A methionine lay near the middle of the site, with a patch of mostly aliphatic strand residues on one side and, on the other, a short helix carrying an arginine, next to loops bearing an aspartate and a tyrosine. The target was a KA1 domain-containing protein from Gammaproteobacteria, possibly a single domain of it, and the binder was a nanobody. All structures and binding effects described here were computed, and none was measured.

Target sequence: MTYTRRMKRIAVLLLLMAFSGGVRSQDVAPEALLGTFEGPLVIGRDSMTLAFTFSMTGGELRAQLFSAAMGIYGMPADSVSVSENAVRIAIPRLDLEFTGRLRLDESGVRVQRIDGDWFQYSEMVPVILLPVDAPSF

Starting nanobody: QVKLQESGGGLVQPGESLTLSCAVSVRLQFLKSVGWYRQAPGKQREMVASINVFGITDYLDSVKGRFTVSRDNTKNTVKLQMNSLKPEDTAIYYCNAERRRSGESYDYWGQGTQVTVSS

Here is the predicted structure of the unmutated complex.
Amino acid sequence: MTYTRRMKRIAVLLLLMAFSGGVRSQDVAPEALLGTFEGPLVIGRDSMTLAFTFSMTGGELRAQLFSAAMGIYGMPADSVSVSENAVRIAIPRLDLEFTGRLRLDESGVRVQRIDGDWFQYSEMVPVILLPVDAPSF
Amino acid sequence: QVKLQESGGGLVQPGESLTLSCAVSVRLQFLKSVGWYRQAPGKQREMVASINVFGITDYLDSVKGRFTVSRDNTKNTVKLQMNSLKPEDTAIYYCNAERRRSGESYDYWGQGTQVTVSS
């Protein structure tokens, strides 16, 4: 098992090194996400506005959550990442994972819409986020 | 650990009101829900009212229209306003909080506060 895994790791590492640059060229640039995206979280008949603000610090993409319903006004996400045309945000202390498909504008420079899934407390709720100047709370 | 401290219980006459308060040791946004349960002698503990992180409430049918649960994120408190109290509301009332972190659920309970409605 360990011998087979070691041989597979070496081959996988060489393949990953060969393709890592190519995969990076296909990813949406994190700079395209900068700013605030807001949309309604709908649970049954109730609708609650939520927002994520994305920023860049030291080359790292960061996200903060806003939700007046939860009393949250800028909670930092534990992780945020972009891979291809998707963003993933995790806040485990809320039992929250958000995944979103990034829709670029015509120029390909800015994200104009995030088609997201809000997964919390074993429930998945679709959420469409649109760019705004600031959270509307 | 989440600590819960109930207050506001007491002895009242039928038709009177009481407000129960639950002080919570963590910010309420980290709790999936906070609720009030009660247990009368010889009966099973039952949910009376709950309020979730989004402010959505649920009530036992027999208390709907008489009891109101509310939360104050600034004070980290959850209150139960009990109006039109009846002898059948006599019980120990417990605050309960559900926390979920990384898919793991934890329940926390207060020590309870006695509500007695004289007959």

Numbering ran sequentially along each chain, with no antibody scheme. In the binder's CDR1, Q29 rested against target M70 and I72, F30 against M75, R93 and L94, and K32 against Y121. In CDR2, V53 met target M70, F54 covered L41, I43, M48 and M70, and I56 lay on I43 and D46. CDR3 residues R100 to G103 followed the more polar edge, formed by target P92, R93, D95, Y121 and S122.

Round 1 combined L31->V with S102->E, and the modelled interaction got much weaker. In the parent, binder L31 only grazed target Y121, while S102 formed a backbone-to-backbone hydrogen bond with target P92. The variant could not be placed reliably, so it offered no new contacts to read, and neither edit could be singled out.

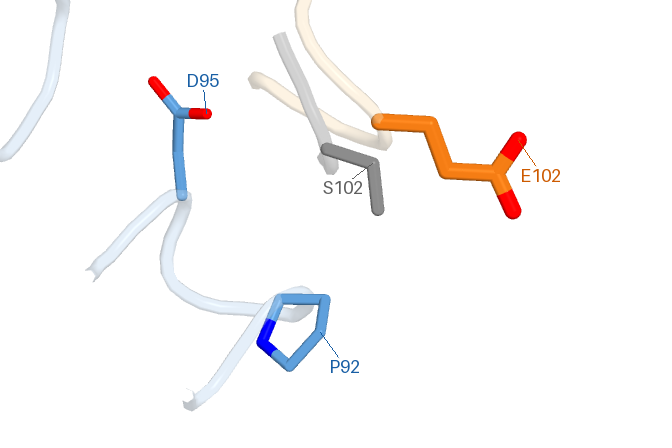
S102->E near target P92 and D95, with the variant laid onto the parent's pose, the old side chain gray, the new one orange and target residues blue. The close-ups each come from a single predicted structure, whose polar contacts are dashed; the text counts only contacts that most of the models share.

Round 2 paired Q29->E with I56->L and was predicted to stabilize the complex. Binder E29 stayed against target I72 but left M70, and L56 covered target I43 and D46 as isoleucine had. The binder's framework residue R71 gained a hydrogen bond to the backbone of target A69. That bond may have contributed, since the edited positions showed no obvious gain themselves. Both edits were carried forward.

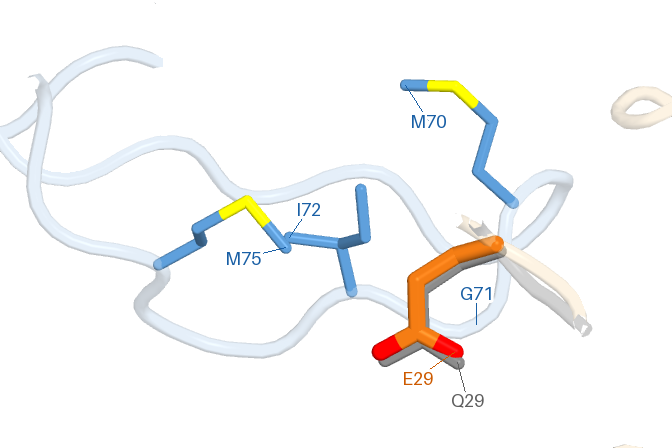
Q29->E beside target M70, G71, I72 and M75.

In round 3, F54->Q gave a variant predicted to bind far more weakly. The binder's phenyl ring had sat on target L41, I43, M48, A69 and M70, and with glutamine no dependable binding arrangement emerged. A flexible polar amide was probably a poor substitute on this greasy surface, since it costs energy to strip of water and buries less nonpolar area.

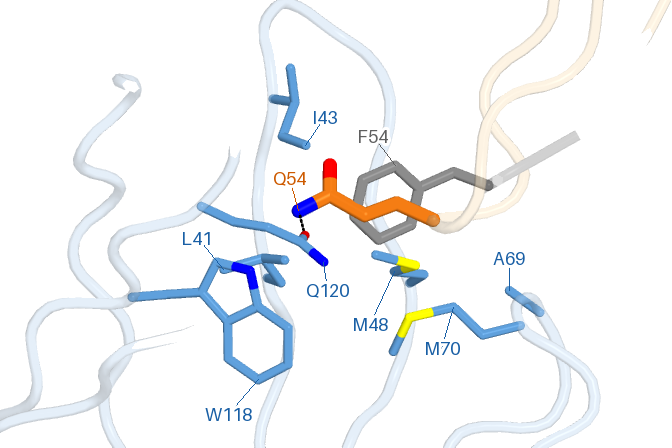
F54->Q among target L41, I43, M48, A69, M70, W118 and Q120.

Round 4 brought R27->M and R100->N, which together were expected to hurt badly. Binder position 27 had no lasting target contact in either form. R100 had lain against target D95 and Y121, with a salt bridge to D95 and a hydrogen bond to S122. Asparagine still touched D95 and Y121 and hydrogen-bonded to D95, but the S122 bond disappeared, as did the bond from the binder's G103 backbone to D95. Asparagine may have been too short to span both loops, although an indirect effect of M27 remained possible.

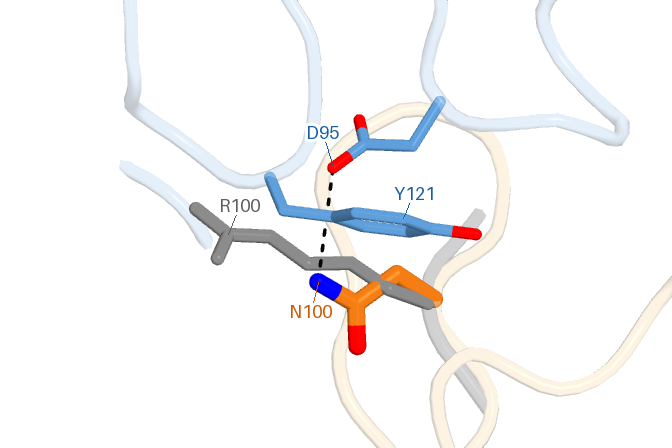
R100->N by target D95 and Y121, with the parent laid onto the new pose.

With R100->Q alone in round 5, the modelled interaction got stronger. Glutamine gave up the salt bridge but hydrogen-bonded to both target D95 and S122 and stayed against Y121. The backbone bond between binder S102 and target P92 was lost. A positive charge thus appeared unnecessary at position 100, and an amide one methylene longer than asparagine seemed to have enough reach. This variant became the parent.

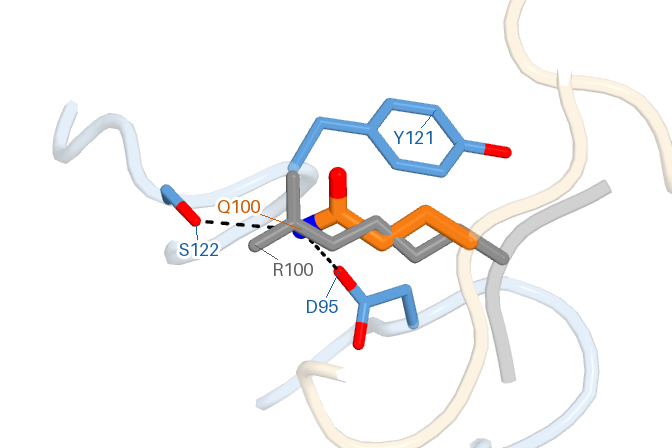
R100->Q with target D95, Y121 and S122.

Round 6 introduced E29->F, F30->E and F54->Y, and the result was predicted to bind more tightly. Where binder E29 had touched only target I72, F29 spread across M70, I72, M75, R93 and L94, taking over the surface that F30 had covered. E30 instead formed a salt bridge with target R93. Y54 stayed on target L41, I43, M48 and M70 and added a hydrogen bond to Q120, as a tyrosine hydroxyl can at the rim of a hydrophobic patch.

Elsewhere, binder V53 reached target Y121, framework N73 met target G71, and binder Q100 traded its hydrogen bond to D95 for one to the Y121 backbone. Exchanging the ring and the acid in CDR1 plausibly gave each a more suitable partner, but the credit could not be divided among the edits. All three passed into the new parent.

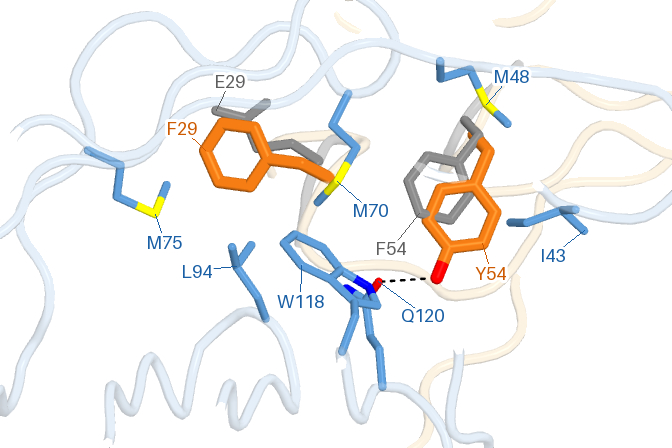
F54->Y and E29->F with target I43, M48, M70, M75, L94, W118 and Q120.

The edits of round 7, L31->P and L56->R, were predicted to destabilize the complex severely. Proline brushed target Y121 just as leucine had, but R56 made no stable contact in place of those with target I43 and D46. Binder N73 also left target G71, and binder R101 lost its hydrogen bonds to the backbone of target P92 and R93. Arginine found no salt bridge with D46 and may have sacrificed useful nonpolar contact, while proline could have strained CDR1.

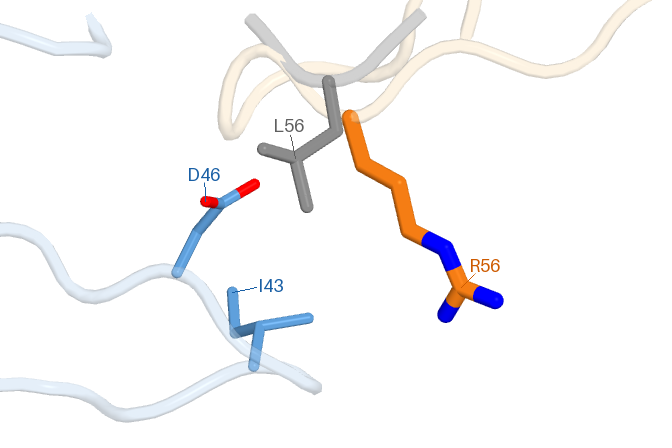
L56->R near target I43 and D46.

Round 8 tested R101->S, and the modelled interaction got weaker. The binder's arginine had hydrogen-bonded to the backbone of target P92 and R93 and leaned on D95, whereas serine scarcely reached P92 and D95. Binder F29 and E30 both lost hold of target R93, and Q100 lost its bond to the target Y121 backbone. A long side chain donating hydrogen bonds to backbone carbonyls may have steadied these neighbouring contacts too.

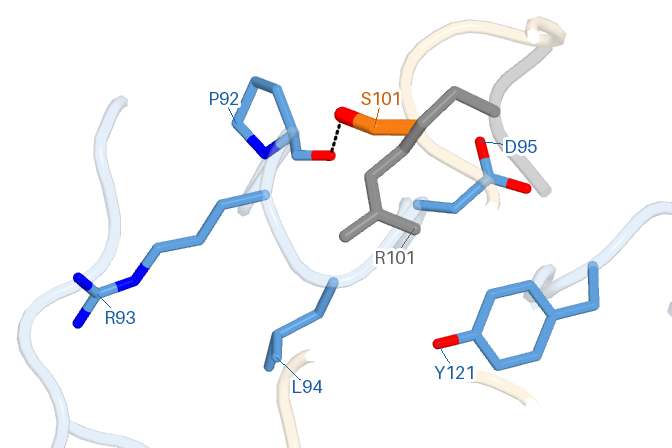
R101->S with target P92, R93, L94, D95 and Y121.

R101->D, in round 9, was expected to hurt. Aspartate lay against target R93, but a carboxylate could not donate the hydrogen bonds that arginine had made. Binder Q100 regained its bond to target D95, and S102 its backbone bond to P92. However, F29 and E30 again let go of target R93, and V53 left Y121. Since neutral serine had also fared worse, losing arginine seemed a simpler explanation than adding negative charge.

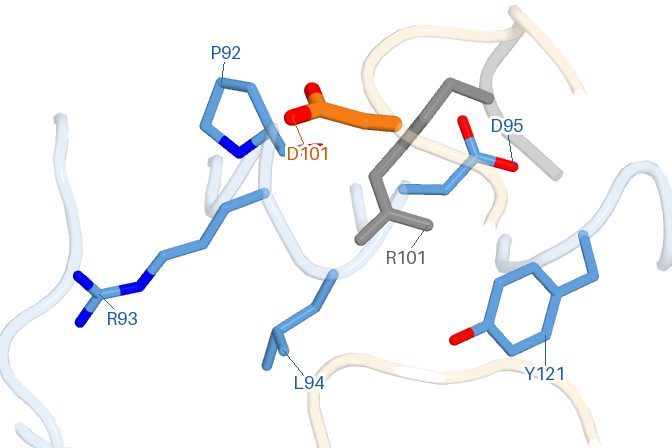
R101->D with target P92, R93, L94, D95 and Y121.

Round 10 joined F29->V, L56->E and R101->A in a variant predicted to bind much more weakly. The smaller V29 kept target M70, I72 and L94 but not M75 or R93. E56 left target D46 and only skimmed I43, and A101 touched R93 without arginine's hydrogen bonds. The E30 salt bridge, the contact of Y54 with target L41 and the bond from Q100 to the target Y121 backbone also went, although Q100 and S102 recovered their bonds to D95 and P92. Each edit removed contacts, so any of them could have contributed.

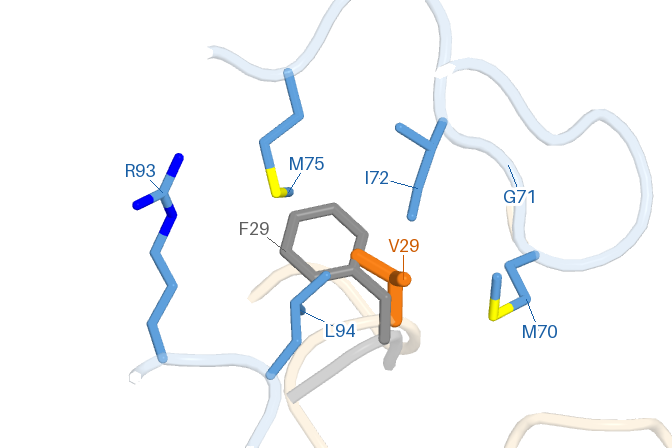
F29->V among target M70, G71, I72, M75, R93 and L94.

In round 11, E30->V, L31->A and K32->F were predicted to destabilize the complex greatly. In the parent, these binder residues had supplied the salt bridge to target R93 and, mainly through K32, contact with Y121. Valine could not form such a bridge, and three adjacent changes might have reshaped CDR1, but the variant's placement was too uncertain to show a cause.

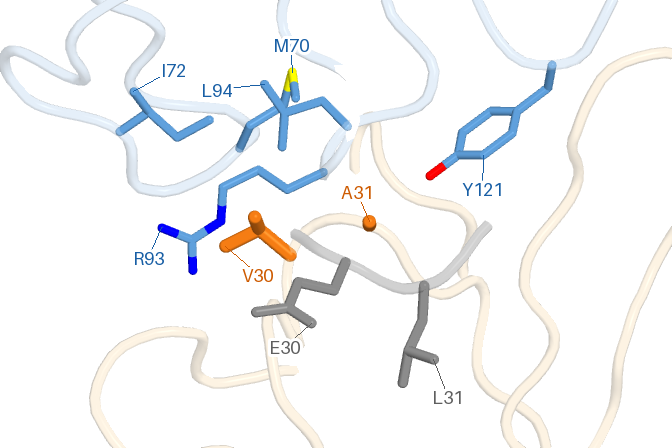
E30->V and L31->A near target M70, I72, R93, L94 and Y121, with the variant laid onto the parent's pose.

Round 12 made K32->R and L56->E, and the modelled interaction became far weaker. Binder R32 lay against target Y121 as lysine had. E56 kept target I43 but lost D46, and binder R101 slipped off target D95. These modest changes did not fully explain so large a drop. Repulsion between E56 and D46 was plausible and fitted round 10, but that edit was never tested alone.

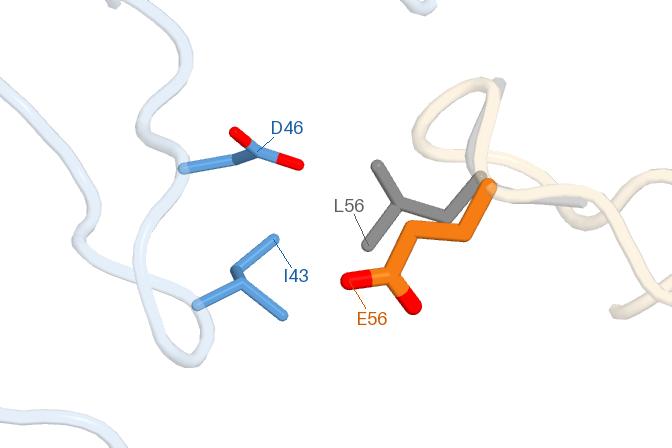
L56->E beside target I43 and D46.

Y54->E and G103->A, tried in round 13, were expected to hurt greatly. The nanobody took up a different pose in which neither new residue held a lasting contact. The tyrosine's hydrophobic contacts and its bond to target Q120 were gone, as was the light touch of binder G103 on target S122. By analogy with round 3, a charge on the nonpolar patch was the likelier cause, though alanine might also have restricted CDR3.

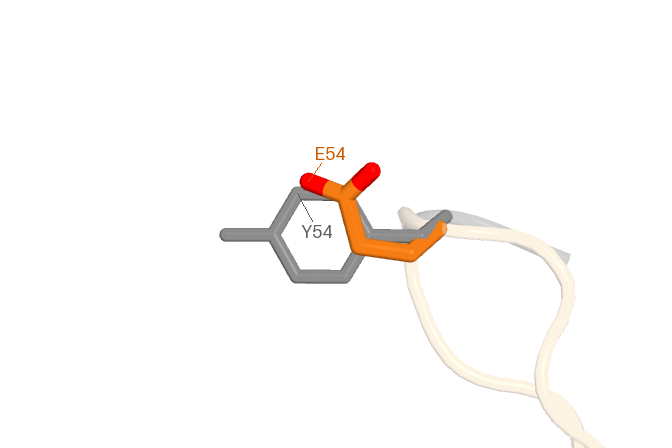
Y54->E, with the parent laid onto the new pose and no target residue close enough to be drawn.

Round 14 combined E30->F with G103->E, and the variant was predicted to bind more weakly. Binder F30 rested on target R93 and L94 in place of the salt bridge, while E103 found no steady partner. F29 lost target R93, V53 lost Y121 and Y54 lost L41. With a ring already at position 29, a second may have competed for the same surface, but the loss of glycine could also have mattered.

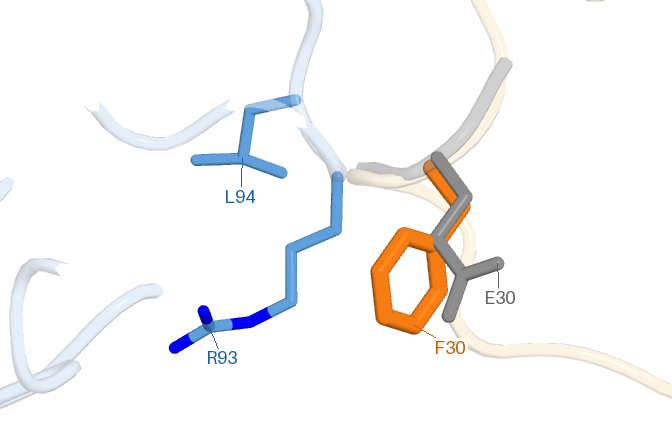
E30->F next to target R93 and L94.

In round 15, R101->P was predicted to destabilize the complex. Proline touched target R93 but could not replace arginine's hydrogen bonds. Binder Q100 and G103 bonded to target D95 and S102 to P92, yet F29 lost target R93 and L94, and the E30 salt bridge broke. Every replacement of R101 had cost that bridge, which suggested that this CDR3 arginine supported CDR1's hold on the helix.

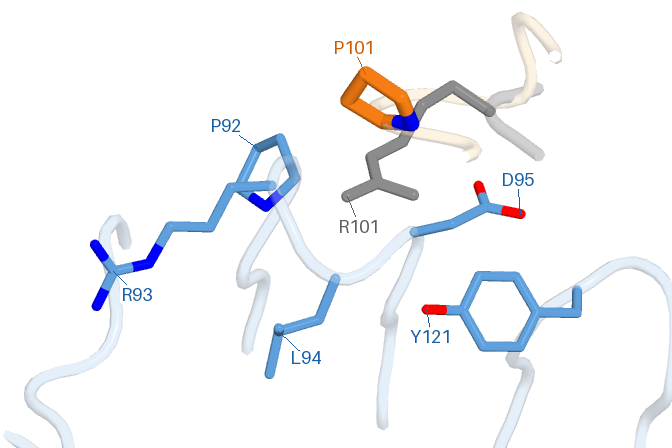
R101->P with target P92, R93, L94, D95 and Y121.

The best design overall was the one from round 6, predicted to bind far more tightly than the start, with a confidently modelled interface. Its net edits were Q29->F, F30->E, F54->Y, I56->L and R100->Q.

Final nanobody: QVKLQESGGGLVQPGESLTLSCAVSVRLFELKSVGWYRQAPGKQREMVASINVYGLTDYLDSVKGRFTVSRDNTKNTVKLQMNSLKPEDTAIYYCNAERQRSGESYDYWGQGTQVTVSS

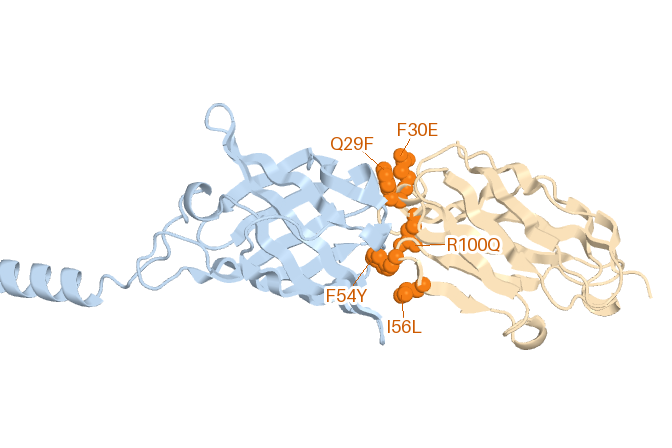
The whole final complex, with the target pale blue, the binder pale orange and the side chains that differ from the start as orange spheres.

For this target, the predictions favored an aromatic ring at binder position 54 over target L41, I43, M48 and M70, with tyrosine also reaching Q120. They favored another ring at 29, spanning target M70 to L94, beside an acid at 30 for target R93, though these choices won only as a set with Y54. Position 56 did best as leucine against target I43. On the polar edge, they favored glutamine at 100 for target Y121 and S122, and arginine at 101 for the backbone of target P92 and R93. The clearest things to avoid were a polar, nonaromatic residue at 54 and the loss of R101. Charged residues at 56, a small side chain at 29 and changes to L31, K32 or G103 were also disfavored, but only ever alongside other edits.